# Side-chain changes in a minibinder for an FBD domain-containing protein

The target is an FBD domain-containing protein from Brassicaceae.

Target sequence: MVCLPCLKTLQLRNVTYLNEDSLQRLLSNCPVLEDLLVDEGEVDNLRKVIVMVSSLQRLALCIPHDLDELVINTPSLKYFKIQYHSWKSHHKCLIEKMPKLREAFLDVYFPSMDRLIRSITSAKLLTFISLEDDVYIGEGFVFNQLQNLKLFLCKSNVSSLLVQLLKDSPKLRSLDLFVMEDHENSGIDGWNQPSTVPECLLSSLQTFKFLEYVGRPREREIATYILQNARRLKTATIMSQPGLYETLDMIKELALSPRASTACKLVFV

Starting binder sequence: GKRWRLLDLISPEKIDSGERDGRPYVEFEVSVTFQADDGDVEVLTETVTVEGPTATQTFTFDGQDITMTVPP

Co-folded model of the target and the binder:
Amino acid sequence: MVCLPCLKTLQLRNVTYLNEDSLQRLLSNCPVLEDLLVDEGEVDNLRKVIVMVSSLQRLALCIPHDLDELVINTPSLKYFKIQYHSWKSHHKCLIEKMPKLREAFLDVYFPSMDRLIRSITSAKLLTFISLEDDVYIGEGFVFNQLQNLKLFLCKSNVSSLLVQLLKDSPKLRSLDLFVMEDHENSGIDGWNQPSTVPECLLSSLQTFKFLEYVGRPREREIATYILQNARRLKTATIMSQPGLYETLDMIKELALSPRASTACKLVFV
Amino acid sequence: GKRWRLLDLISPEKIDSGERDGRPYVEFEVSVTFQADDGDVEVLTETVTVEGPTATQTFTFDGQDITMTVPP
């Protein structure tokens, strides 16, 4: 067996594979691999992505097509990025826990997202992009280590997903929020604030950013809720949509809102 | 045009080691093999010399990019 020198880093961009097992076979020959990027093209490609690499520390998967099978077993992983959108109702999905994970970047929509979310609960930084309607991420998990949360949510999901993630992240220190306006959704649920204040607002959240703020009613309700309940907040930054100038009314609405933290600096950018 | 598919990636194999101008080195041979739908085969092979902590090799073929990094 020739295992010297072994690959540390492998990046596969726009590669077309001969067999369904080609990627898995390739990875089995890389016993000390630390960094893997698989960035697949749109063309007729693998229907199985199986990453079982015990040495892997960094994984990035960008898969622009449906899979029949997704298997991830990477117990040493510290950085995980996945971009994957599938409306296929039936596929095998097995994602094992990543106990050493530090950072996760998820741009995802598929039926087994609860398994994905459970696998990354050790992360200290989470970027979660979920711009589809009717997203379910599971229940009964806690992000005990999460300090930084960056959320990019569809308007229809913000009340459920933001509240759930705040409640599930008791030590959260930083929240960045983007809410995508929904083109079809005119008669909309308002902000459904939680019945109890999430612990992170009472005890740990120090910075809040609202990205591409326009001042829409739901945006204002969310921003007001955070300001009114985040007792440890040091800075709240309201960033305007590119090309949009702040109005006096937009500034007044938030600046005159009650703040739970008297030390909170409210910044408009 | 032909559809080229990755058939095989041969991990670095040490082919030589020694000293040049008083400095140690290690040489590795790295190859990738593509196969077309009609059975044609293309093998891309490079010799990579490592005199430092790592060496990186990129193969570009038919719009497909494979980048590998090896330790000394």

All structures and binding effects described here are computed, and experiments would be needed to confirm them.

## Round 1: D65T

D65T raises computed binding and enters the working design. In binder strand 6, both Asp65 and Thr65 form a backbone hydrogen bond with target Arg13. Threonine favors strand geometry and may steady this pairing. Elsewhere, binder Ser11 gains a hydrogen bond to the backbone of target Cys3, and binder Pro12 meets target Cys6.

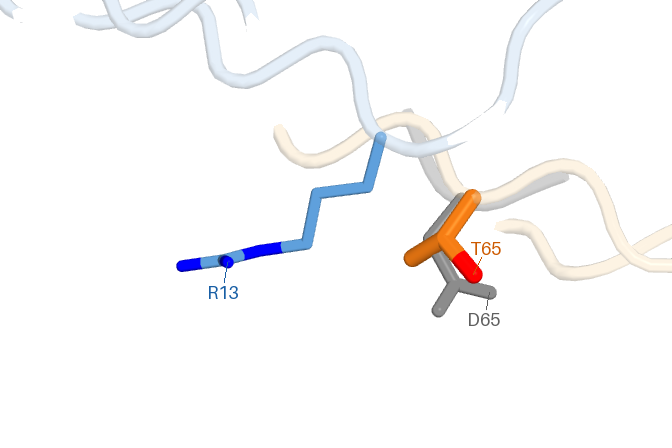
D65T beside target Arg13, with the old side chain gray, the new one orange and target residues blue. In every panel, a dashed line is a polar contact in that particular model; the text follows the consensus of the predictions, so the two can differ.

## Round 2: L9A

With L9A, predicted binding is reduced. Leu9, in a binder loop, rests against target Leu4 and Leu26, whereas alanine makes no lasting contact. A methyl group is probably too short to reach these leucines, and Leu9 stays.

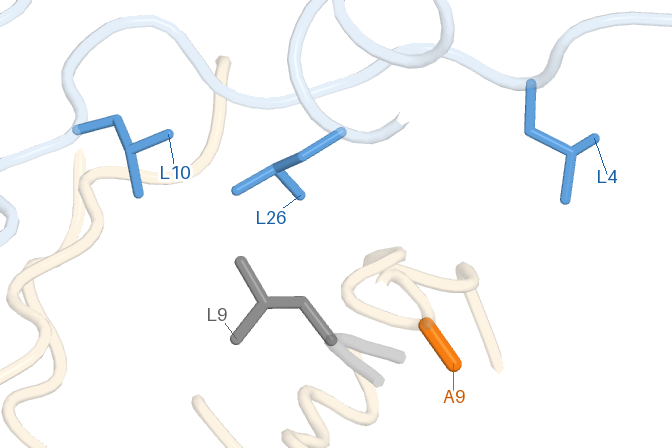
L9A with target Leu4, Leu10 and Leu26.

## Round 3: D8E

D8E leaves predicted binding essentially unchanged. Binder loop residue Asp8 only grazes target Val2, and glutamate keeps the charge without finding a partner. Binder Leu9 and Pro12 lose contact with target Leu4 and Cys6, respectively, at no evident cost. Asp8 is retained.

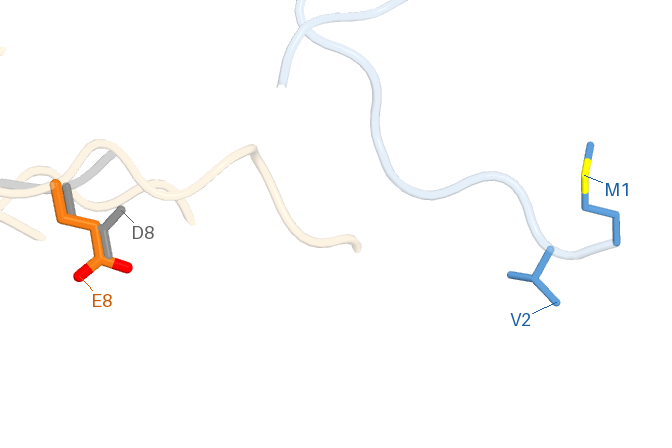
D8E near target Met1 and Val2.

## Round 4: V70L

The modelled interface improves with V70L, which is carried forward. Val70 in binder strand 6 lies against target Cys6 and Leu7. The larger leucine touches them only lightly, and binder Ser11 loses its packing against target Leu4, so the contacts do not explain the gain.

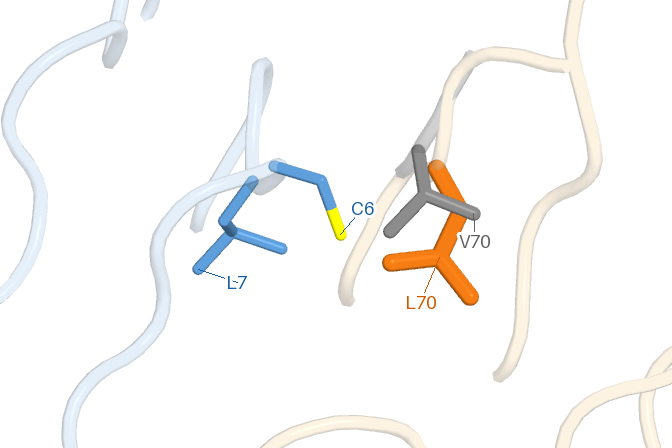
V70L beside target Cys6 and Leu7.

## Round 5: L6T

Computed binding goes down sharply with L6T. In binder strand 1, Leu6 packs against target Val15 and forms a backbone hydrogen bond with target Thr16. Threonine preserves the bond but loses the packing, suggesting that a shorter, more polar side chain cannot cover this hydrophobic spot. Leu6 remains.

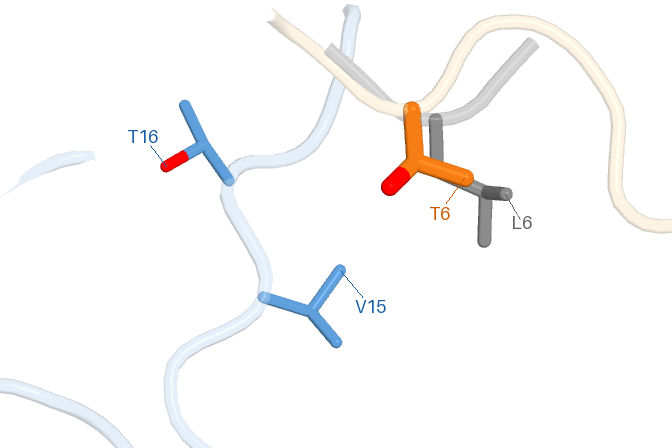
L6T with target Val15 and Thr16.

## Round 6: T69Y

The predicted effect of T69Y is negative, and the change is dropped. Thr69 in binder strand 6 pairs with the backbone of target Lys8 and Thr9. Tyrosine still bonds to and leans on Thr9 but loses the bond to Lys8, perhaps because its bulky ring disturbs the strand alignment.

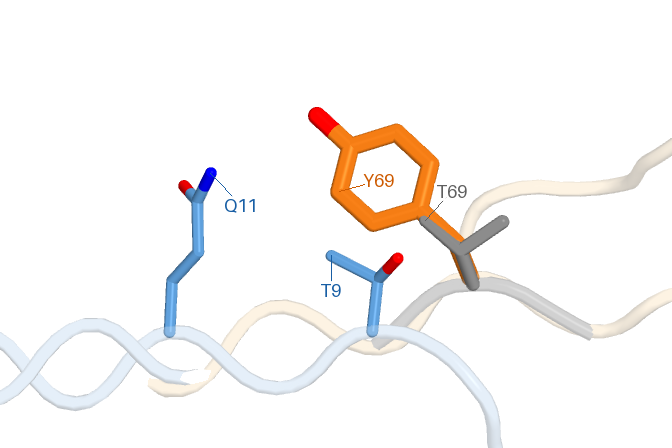
T69Y with target Thr9 and Gln11.

## Round 7: S11M

Predicted binding is about the same with S11M. In binder strand 2, serine's hydrogen bond to the backbone of target Cys3 gives way to methionine packing against target Leu4 and Cys6. The polar and nonpolar contacts may be worth similar amounts, and the working design keeps Ser11.

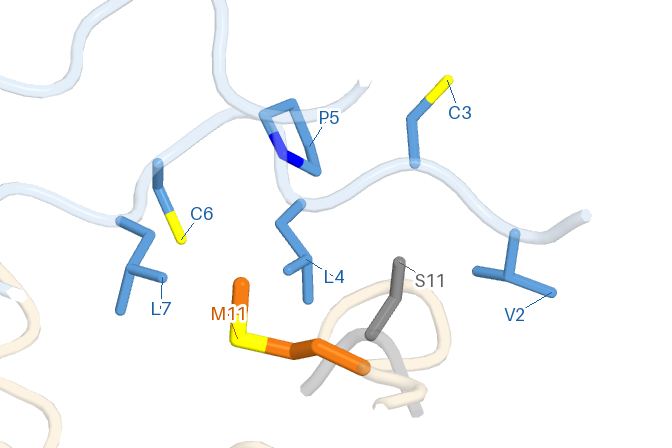
S11M alongside target Val2 through Leu7.

## Round 8: L6V and T65W

The variant with L6V and T65W is predicted to bind far worse and is set aside. It cannot be placed reliably on the target, so what becomes of the original contacts with target Val15, Thr16 and Arg13 is unknown. Valine may be too short or tryptophan too bulky, but their effects cannot be separated.

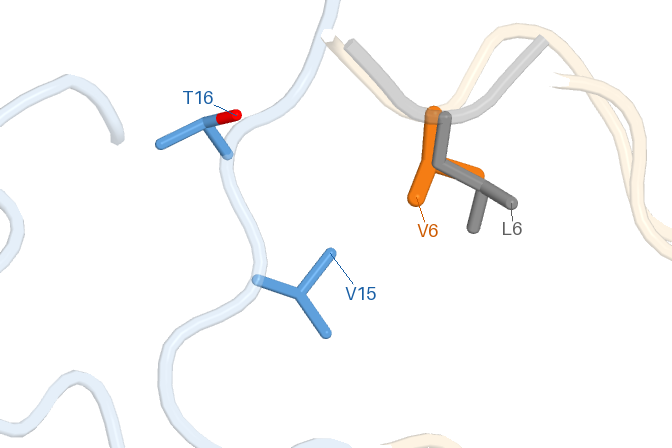
L6V with target Val15 and Thr16.

## Round 9: L6I and Q64M

Together, L6I and Q64M reduce predicted binding, and neither is kept. Binder Ile6 preserves leucine's contacts and adds target Tyr17. In binder strand 6, Met64 covers target Asn14, Val15 and Thr16 as glutamine does, but lacks its hydrogen bond to the Thr16 backbone. The missing amide is a plausible cause, although isoleucine's different branching could also contribute.

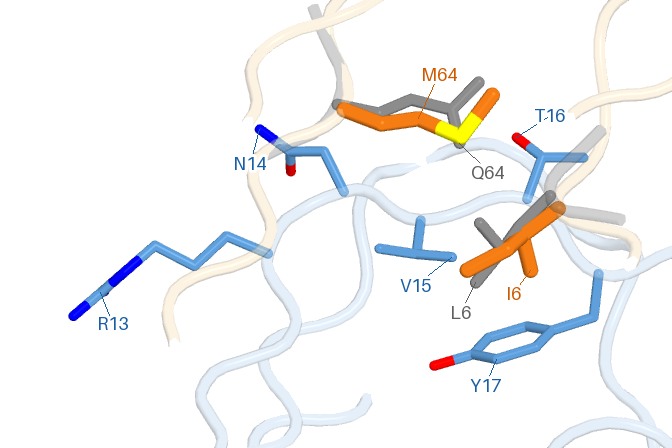
L6I and Q64M along target Arg13 through Tyr17.

## Round 10: R5K and Q64R

The modelled interface deteriorates severely with R5K and Q64R. In the working design, Arg5 of strand 1 lies across target Thr16, Tyr17 and Leu18 and hydrogen-bonds to the Tyr17 backbone, while binder Gln64 bonds to the Thr16 backbone. The variant has no dependable docking arrangement, so disruption of these bonds by differently shaped side chains is only a possibility. Both changes are discarded.

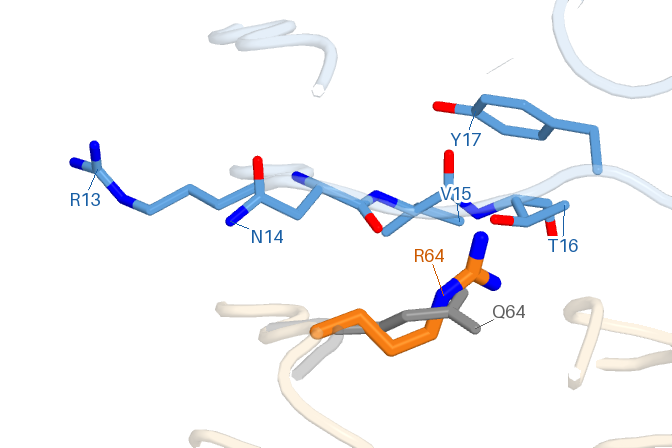
Q64R, laid onto the working design's pose, with target Arg13 through Tyr17.

## Round 11: L6V and L70V

Combining L6V with L70V has a strongly negative predicted effect, and both leucines stay. The complex is too uncertain for its contacts to be read. Binder Val70 supports a defined interface in earlier designs, so suspicion falls on binder Val6, which may reach target Val15 poorly. Valine is not tested alone at this position, however.

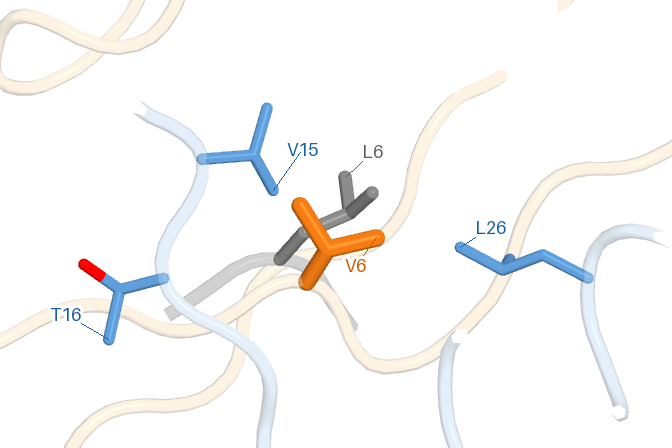
L6V with target Val15, Thr16 and Leu26.

## Round 12: F28Y

Computed binding goes up with F28Y, which joins the working design. Phe28 in binder strand 3 has no persistent target contact, whereas tyrosine reaches target Cys6. The added hydroxyl probably extends the side chain just enough to meet this target loop.

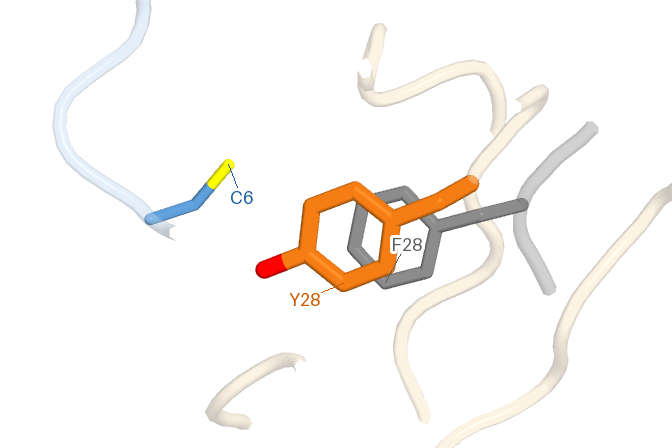
F28Y beside target Cys6.

## Round 13: L7A and P12I

With L7A and P12I, the design is predicted to bind better, and both changes are adopted. Binder loop position 7 only brushes target Leu18 as either leucine or alanine. In strand 2, binder Ile12 trades proline's contact with target Cys6 for packing against target Leu4 and Leu7, a reasonable hydrophobic match.

Nearby, binder Asp8 gains a hydrogen bond to target Ser22 and a salt bridge with target Arg25. Binder Ile10 meets target Leu4, while binder Leu9 leaves target Leu26. The whole segment appears to resettle, and neither change can be credited alone.

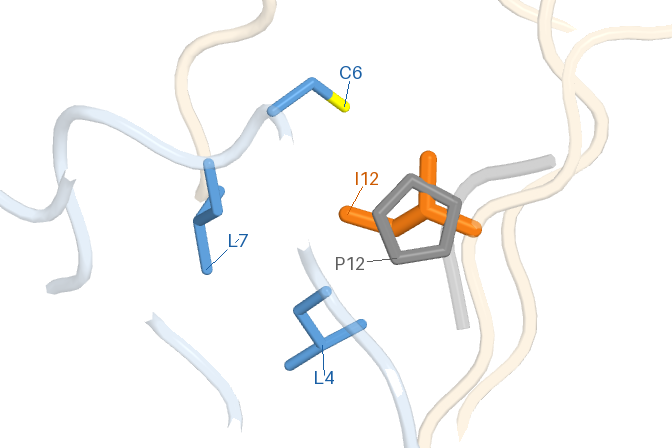
P12I with target Leu4, Cys6 and Leu7.

## Round 14: Q64S

Q64S lowers computed binding. Binder Ser64 still touches target Val15, but loses glutamine's packing against target Asn14 and Thr16, and bonds to the backbone of Asn14 instead of Thr16. Binder Gly63 also loses its hydrogen bond to Asn14. Polarity without glutamine's length seems insufficient, and Gln64 is retained.

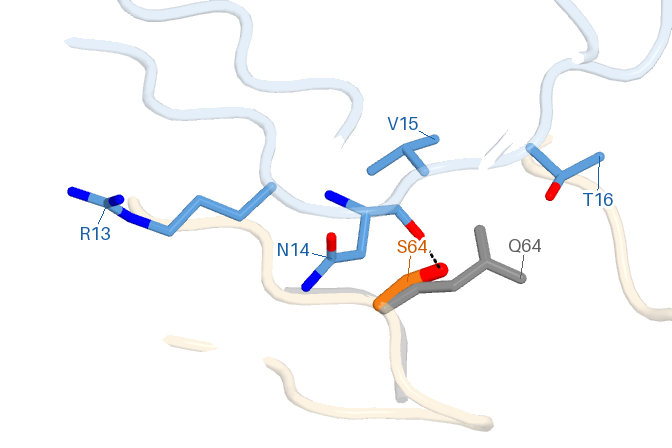
Q64S along target Arg13 through Thr16.

## Round 15: R3K and D8F

The pair R3K and D8F is predicted to bind worse and is not kept. Two salt bridges from binder loops disappear: Lys3 lacks arginine's link to target Asp44, and Phe8 merely rests against target Arg25. The hydrogen bond to target Ser22 also goes, as does the one from binder Gly63 to target Asn14. Aromatic packing apparently cannot repay these polar losses, though each change's share is unknown.

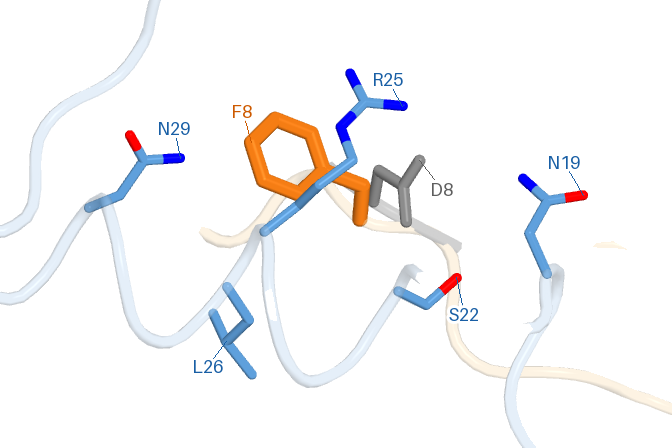
D8F with target Asn19, Ser22, Arg25, Leu26 and Asn29.

## Round 16: G1S and P71S

Predicted binding is improved by G1S with P71S, and both are carried forward. Binder position 1 makes no sustained contact before or after. In the binder's terminal loop, Pro71 simply lies against target Cys6, whereas Ser71 bonds to the Cys6 backbone through both its backbone and its side chain, and touches target Lys8.

Binder Thr69 gains hydrogen bonds to target Lys8 and Thr9, and binder Leu70 settles against target Leu7, although binder Ile10 leaves target Leu4. Serine offers the backbone NH that proline lacks and may extend the strand pairing, but its effect is not isolated from G1S.

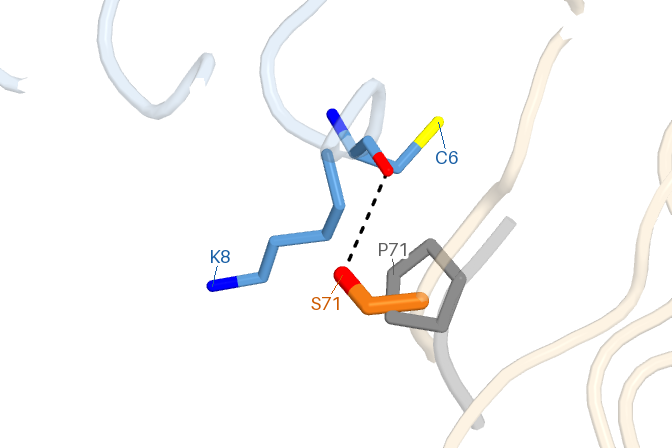
P71S beside target Cys6 and Lys8.

## The final design

The best variant combines G1S, L7A, P12I, F28Y, D65T, V70L and P71S. It has a confidently modelled interface and is predicted to bind far better than the starting design.

Final binder sequence: SKRWRLADLISIEKIDSGERDGRPYVEYEVSVTFQADDGDVEVLTETVTVEGPTATQTFTFDGQTITMTLSP

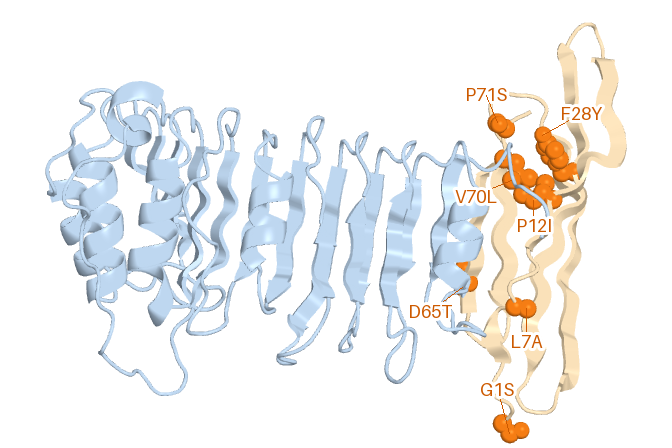
The final complex, with the target pale blue, the binder pale orange and side chains that differ from the start as orange spheres.

## What the predictions favor

The predictions favor a binder whose strand 6 pairs with the target backbone from Cys6 to Arg13, using threonines at 65, 67 and 69 and a serine just beyond at 71. Between them, hydrophobic binder Ile66, Met68 and Leu70 cover target Leu12 and Leu7. Along target Asn14 to Leu18, the preferred binder residues are leucine at 6 for packing, and glutamine at 64 and probably arginine at 5 for reach and hydrogen bonding.

At the edges, the best model places binder Tyr28 on target Cys6, aliphatic binder Ile10 and Ile12 on target Leu26 and Leu4, and acidic binder Asp8 beside target Arg25. The predictions disfavor threonine at binder position 6, serine at 64, tyrosine at 69, and alanine at 9 while that position contacts the target. On the weaker evidence of paired changes, they also caution against valine at 6, methionine or arginine at 64, and removing the interface's salt bridges.